Interviewer: The binder covers a patch of loops, helix and a little strand on an MSMEG_0570 family protein from bacteria.

The target sequence is: MPEMTFRVRWPDGVEQRCYSPSLVVHEHFSIDDCYTVADFVERTGRAMAEASDRVRARFGFACTSAAATAEAVSRAAARYPGDAAVRVVAMHPPLEAS

The starting minibinder, 79 residues long, is: SDFNLEEEQEFIYNFMLREFELQGDRLTEEVADRMFDIMEEAIMRNFGDQMSEEERRRMRRFLRDLREEMRRKIRERNQ

Here is the predicted structure of the unmutated complex.
């Protein structure tokens, strides 16, 4: 099961590298798209819950690191207004070409 | 997509190292043993038909070796 990272740029230019145990992040975000801080937190929560469910389906356990990513994003987001912009600046590995 | 033994082994290894760091003292030897029993069963159930006999044997050996490594790490942390 491939894992991935994604990097985001917060409204003040600070970048944060986030870990996901699943490529499911590609179903929730696209490179260079912008989201409100509130929407980004909600999407990340859903993506990490889905990623943890995929880990559990394959290996039998919920993933502590997926929960940690959701929590870290939520914590960082508290520094910004909910309607401010967050940009997804990188996703590794990229979505496979179709 | 297709099962790749080396990719799954790498994922499992890094997954267990992350669990060791994130769970702290909650990851006891007994919990780790249970995790490896459950994980082996899940892997064989979910991917057994996609593995050759040799690949299944290599996966079981990998899981046994990693279980021993995790138990050692847990014991060393408790010193």
């Amino acid at each position: 099961m491939p894992e991935m990272t994604f990097r985001v740029r917060w409204p003040d230019g600070v970048e944060q590298r986030c870990y996901s145990p699943s490529l499911v992040v590609h179903e929730h975000f696209s490179i260079d798209d912008c989201y409100t801080v509130a929407d980004f937190v909600e999407r990340t929560g859903r993506a990490m819950a889905e990623a943890s469910d995929r880990v559990r389906a394959r290996f039998g356990f919920a993933c502590t690191s997926a929960a940690a990513t959701a929590e870290a994003v939520s914590r960082a987001a508290a520094r910004y207004p909910g309607d401010a912009a967050v940009r997804v600046v990188a996703m590794h590995p990229p979505l496979e070409a179709s | 997509s297709d099962f790749n033994l080396e990719e799954e082994q790498e994922f499992i290894y890094n997954f267990m190292l992350r669990e060791f760091e994130l769970q702290g003292d909650r990851l006891t030897e007994e919990v780790a043993d249970r995790m490896f029993d459950i994980m082996e069963e899940a892997i064989m159930r979910n991917f057994g038909d996609q593995m050759s006999e040799e690949e299944r044997r290599r996966m079981r050996r990998f899981l046994r070796d990693l279980r021993e490594e995790m138990r050692r790490k847990i014991r060393e942390r408790n010193q």

How do they meet?

Designer: The binder's first two helices surround target F59 and F61, with polar contacts on either side. All structures and effects of substitutions here are computed predictions, not measurements.

Interviewer: The first candidate has R to E at position 18, R to Q at position 34 and M to I at position 39. Binder R18 pairs with target E3 and Y19, R34 is free, and M39 touches target F59 and F61. True or false: it binds less tightly than the start.

Designer: True, far less tightly by prediction, with no reliable pose. Glutamate may repel target E3, though the substitutions can't be separated.

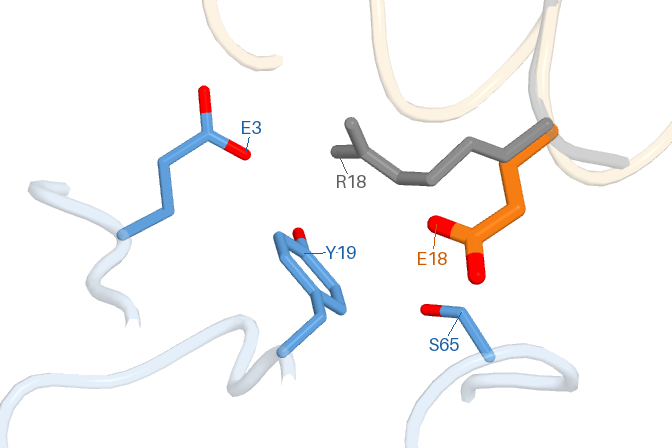
R to E at position 18, overlaid on the earlier pose near target E3, Y19 and S65, with old side chain gray, new orange and target blue. In every panel, a dashed line is a polar contact in that particular model; some don't hold up in repeat predictions, and the text doesn't count them.

Interviewer: Take E to I at position 8 and R to Y at position 18. Binder E8 hydrogen-bonds to target M1's backbone and pairs with target R58. Are these tolerated without losing affinity?

Designer: No, predicted affinity falls. I8 meets target F59, and Y18 target Y19 and S65, which apparently can't compensate for the lost salt bridges.

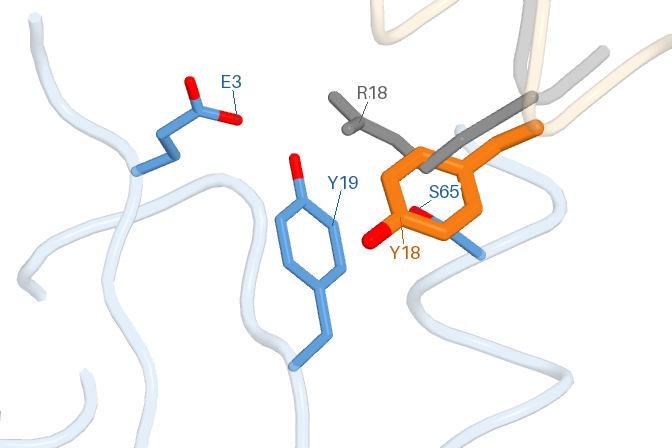
R to Y at position 18, with target E3, Y19 and S65.

Interviewer: Are I to K at position 12, R to K at position 18 and F to W at position 47 likely to hurt? Binder I12 rests on target F59, and F47 on target R58.

Designer: Yes, badly, and no dependable pose is predicted. Burying lysine against F59 is one plausible cost.

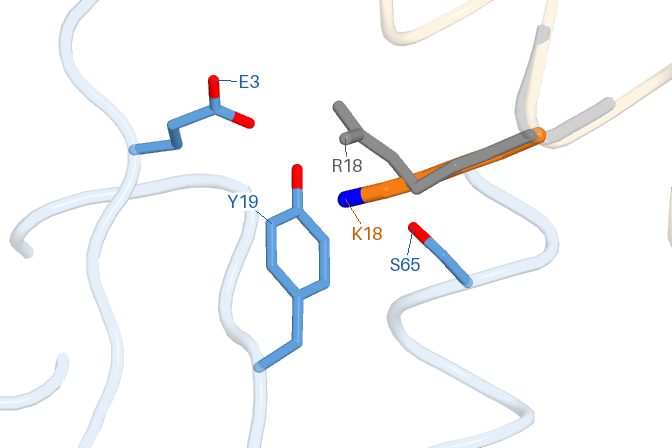
R to K at position 18, overlaid on the earlier pose near target E3, Y19 and S65.

Interviewer: What would you anticipate from D to E at position 2 and E to P at position 10? Neither original residue steadily touches the target.

Designer: A predicted improvement, making this the running best. The new residues make no steady contact either, so the interface doesn't explain it.

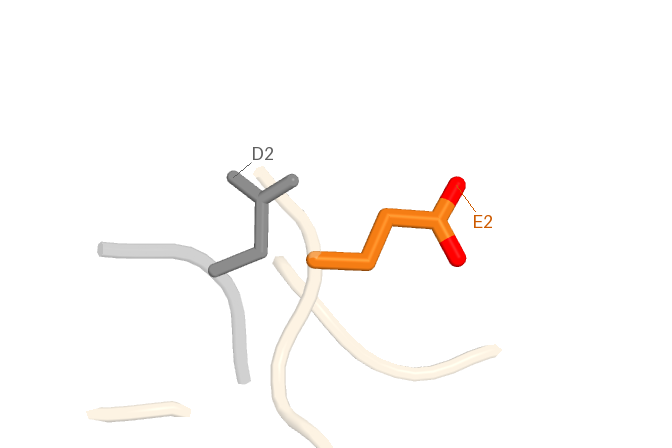
D to E at position 2, with the old binder overlaid on the new pose and no target residue nearby.

Interviewer: How do E to S at position 8 and E to D at position 19 alter recognition? Binder E8 holds target M1 and R58, while E19 hydrogen-bonds to target T64's backbone and side chain.

Designer: Predicted recognition worsens sharply. S8 loses its partners, and D19 keeps only the side-chain bond. Both may be too short.

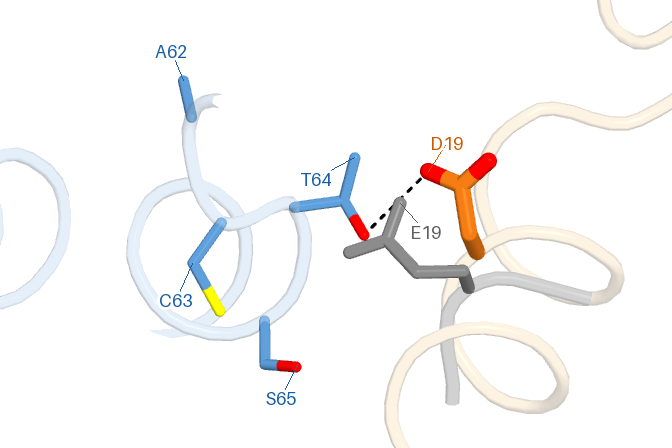
E to D at position 19, with target C63, T64 and S65.

Interviewer: Consider F to Y at position 15, E to H at position 19 and M to F at position 35. Binder F15 touches target V55, F61 and C63, E19 holds T64, and M35 touches F61. True or false: this binds less tightly than the running best.

Designer: True, predicted binding is much weaker, with no trustworthy pose. The new rings may crowd the site.

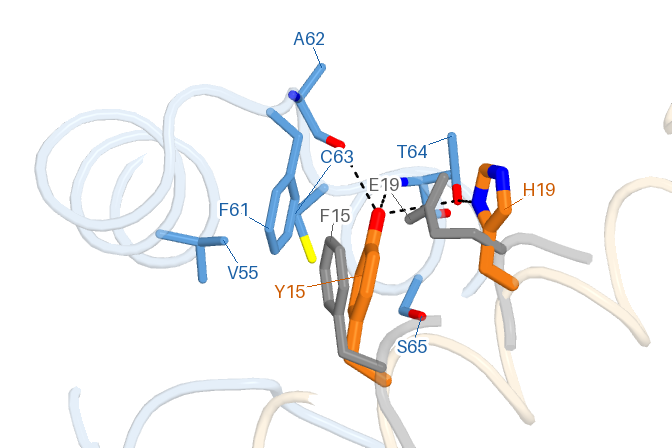
F to Y at position 15 and E to H at position 19, with target V55, F61, C63 and T64.

Interviewer: Are F to V at position 15, in that same hydrophobic patch, and Q to H at position 23 tolerated? Binder Q23 only grazes target T64.

Designer: No, computed affinity drops. H23 hydrogen-bonds to T64, but V15 retains only target F61, so valine may underfill the space.

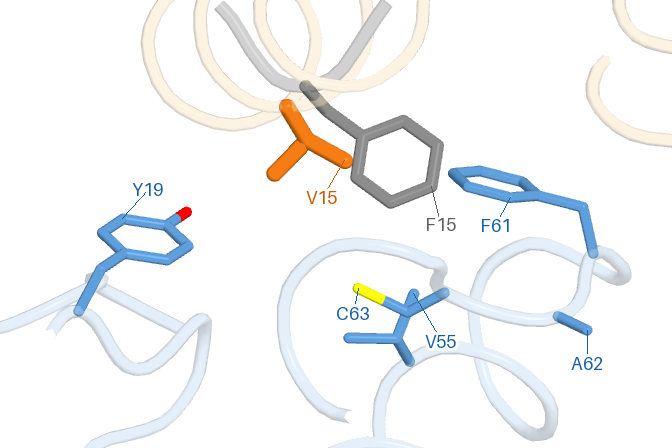
F to V at position 15, with target V55, F61 and C63.

Interviewer: Would I to V at position 12, on target F59, and Q to Y at position 23, beside target T64, hurt?

Designer: Yes, the predicted loss is large. V12 still touches F59 and Y23 still skims T64, so the contacts leave it unexplained.

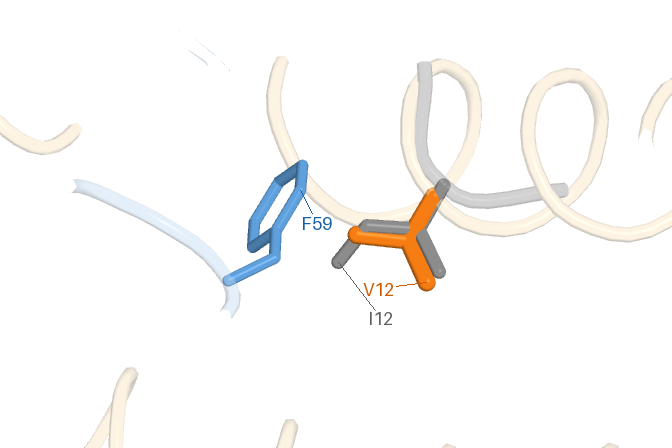
I to V at position 12, with target F59.

Interviewer: What do you expect from E to A at position 19, L to M at position 22 and I to M at position 38? Binder E19 holds target T64, L22 covers T64, S65 and A68, and I38 covers G60 and F61.

Designer: A steep predicted decline, without a credible pose. Alanine can't make glutamate's hydrogen bonds, which probably contributes.

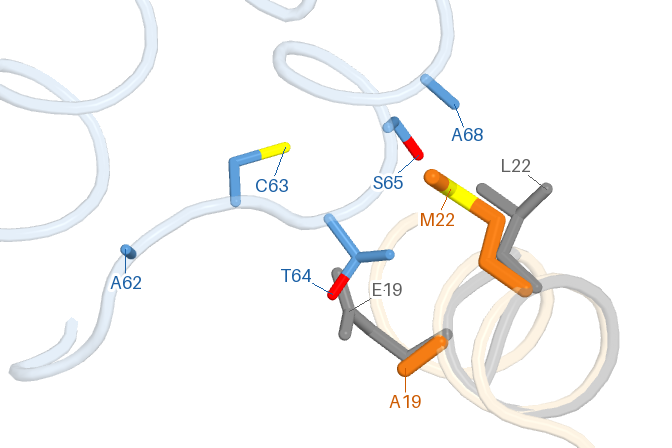
L to M at position 22 and E to A at position 19, overlaid on the earlier pose near target T64, S65 and A68.

Interviewer: How do E to L at position 8, N to L at position 46 and F to V at position 47 affect recognition? All three originals contact target R58, with binder N46 bonding to its backbone and A57's.

Designer: Recognition is predicted to be far worse, and the pose is uncertain. Nonpolar replacements presumably leave that region's polar groups unpartnered.

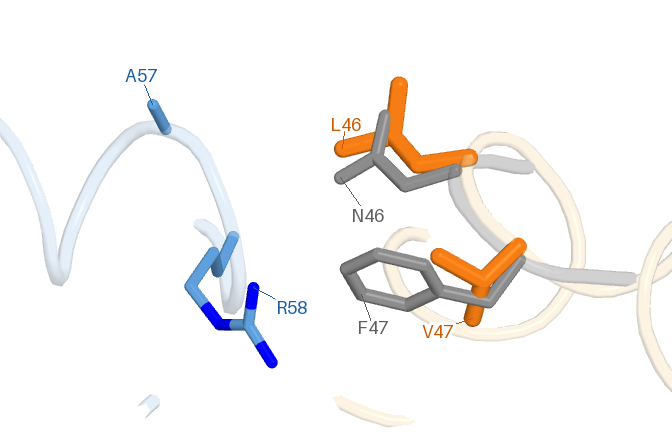
N to L at position 46 and F to V at position 47, overlaid on the earlier pose near target A57 and R58.

Interviewer: Now R to K at position 18, by target E3 and Y19, with M to I at position 35, on target F61. True or false: binding is weaker than for the running best.

Designer: True, as modelled. I35 keeps F61, though binder M39 loses it. K18 touches target Y19 and S65 but loses the salt bridge and hydrogen bond, so charge alone may not replace arginine.

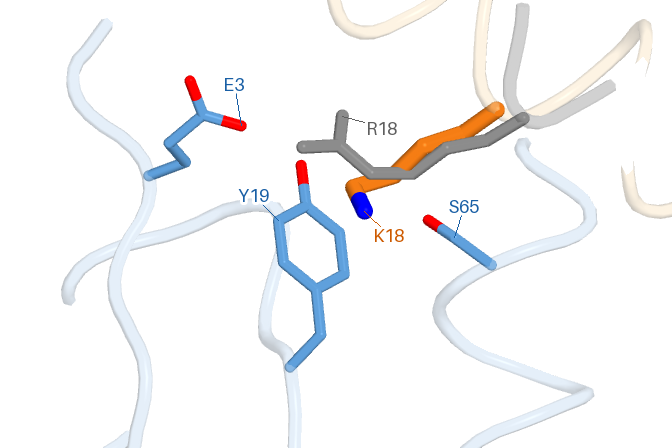
R to K at position 18, with target E3, Y19 and S65.

Interviewer: Are E to A at position 8, N to P at position 14 and L to F at position 22 tolerated? Binder E8 holds target M1 and R58, N14 brushes E3, and L22 covers T64, S65 and A68.

Designer: No, predicted affinity plunges and no firm pose emerges. The missing acid, a proline-bent helix or a bulky ring could each matter.

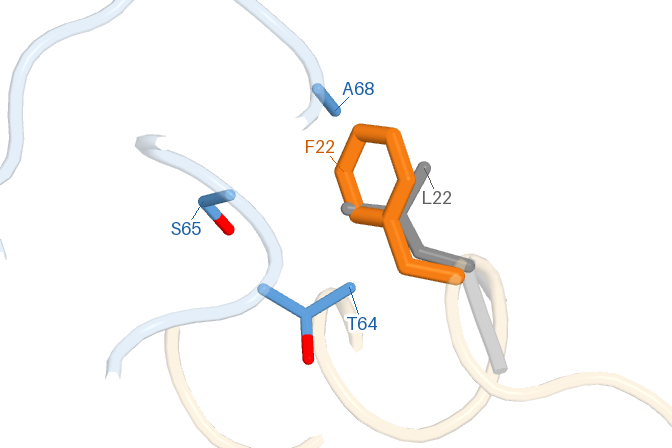
L to F at position 22, overlaid on the earlier pose near target T64, S65 and A68.

Interviewer: Are E to D at position 8, Q to L at position 9 and F to I at position 15 likely to hurt? Binder E8 holds target M1 and R58, Q9 is free, and F15 touches V55, F61 and C63.

Designer: No, they are predicted to help, giving a new running best. D8 keeps both partners and adds target F59, while L9 stays free. I15 keeps V55 and C63, and binder M16 picks up F61. Retaining the acid while repacking may explain the gain.

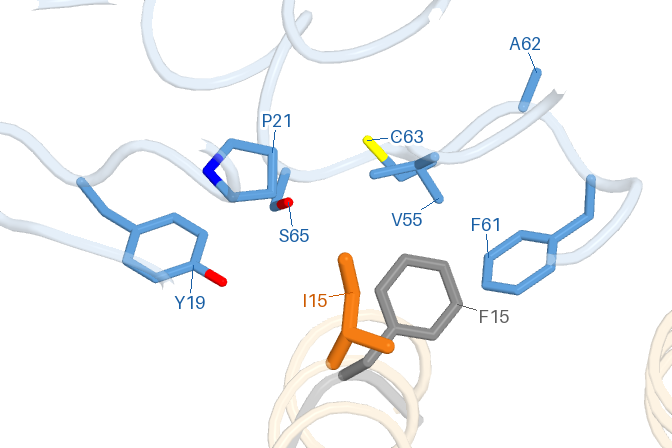
F to I at position 15, with target V55, F61 and C63.

Interviewer: What would you anticipate from L to N at position 17, E to R at position 21 and L to F at position 27? None has a steady target contact.

Designer: Better predicted binding, so these carry forward. The replacements stay off the target. Binder R18 gains a hydrogen bond to target S65 while other packing is lost, so any effect is probably indirect.

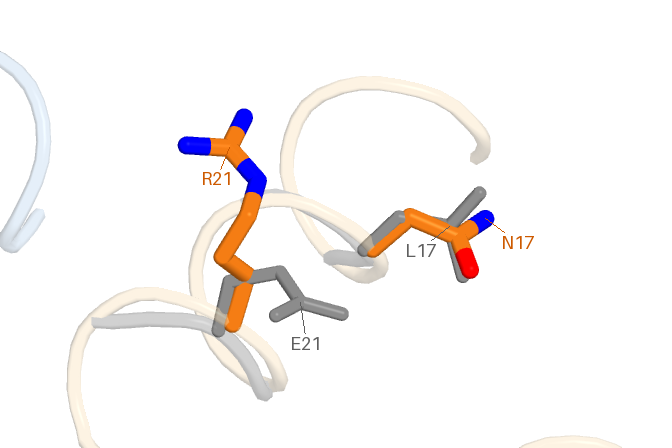
L to N at position 17 and E to R at position 21, with no target residue nearby.

Interviewer: How do N to D at position 4, I to M at position 12 and A to L at position 42 alter recognition? Binder N4 grazes target R58, while I12 and A42 touch F59.

Designer: It worsens greatly in the prediction. D4 still grazes R58, M12 and L42 keep F59, and M12 adds F61. But binder I15 loses target Y19 and C63, and R18 loses S65, suggesting that larger side chains shift the fit.

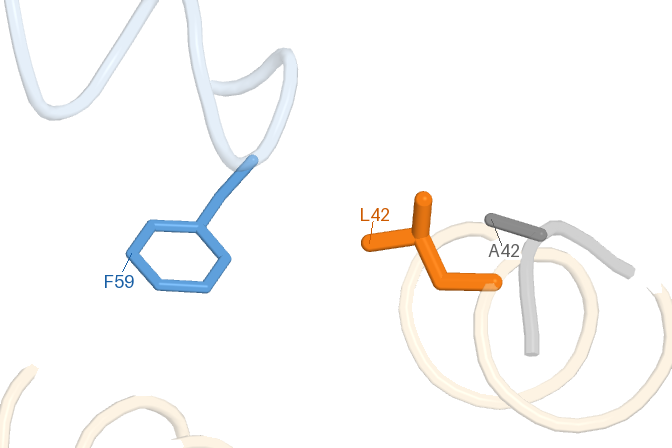
A to L at position 42 beside target F59, with the old binder overlaid on the new pose.

Interviewer: Take Y to R at position 13, E to R at position 41 and R to K at position 56, none steadily touching the target. True or false: binding is weaker than for the running best.

Designer: False, predicted binding is roughly equal, probably because all remain off the interface. The running best stands.

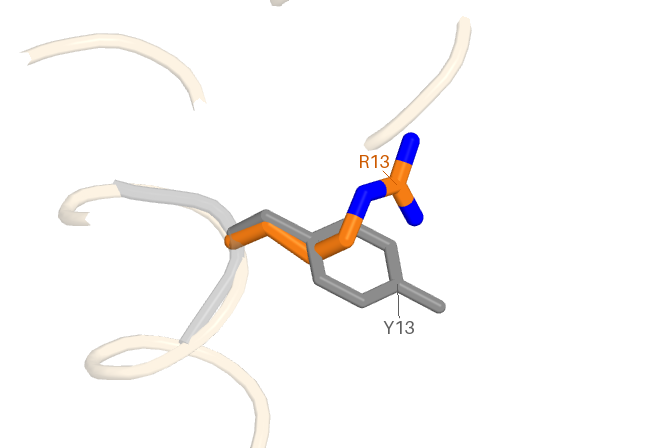
Y to R at position 13, with no target residue nearby.

Interviewer: Which design is best overall?

Designer: The one carrying E2, D8, L9, P10, I15, N17, R21 and F27, predicted to bind far better than the start, with a confident interface.

Its sequence is: SEFNLEEDLPFIYNIMNREFRLQGDRFTEEVADRMFDIMEEAIMRNFGDQMSEEERRRMRRFLRDLREEMRRKIRERNQ

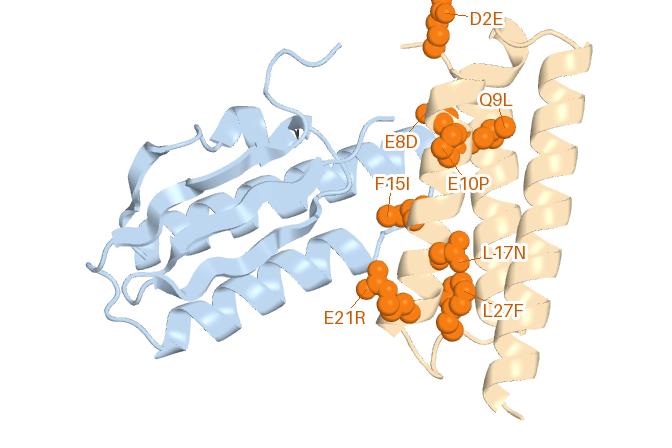
The final complex, target pale blue and binder pale orange, with substituted side chains as orange spheres.

Interviewer: What does this target want from a binder?

Designer: The predictions favor hydrophobic cover for target F59 from binder F11, I12, M39, A42 and I43, and for target F61 from I15 and M35. Around that core, they favor an acid at position 8 and F47 for target R58, N46 for the neighboring backbone, arginine at 18 for target Y19 and S65, and E19 and L22 for target T64.

They disfavor removing those polar groups, resizing positions 12, 22 or 42, and valine or tyrosine at 15. Substitutions always come in groups here, so each single-position preference remains an inference.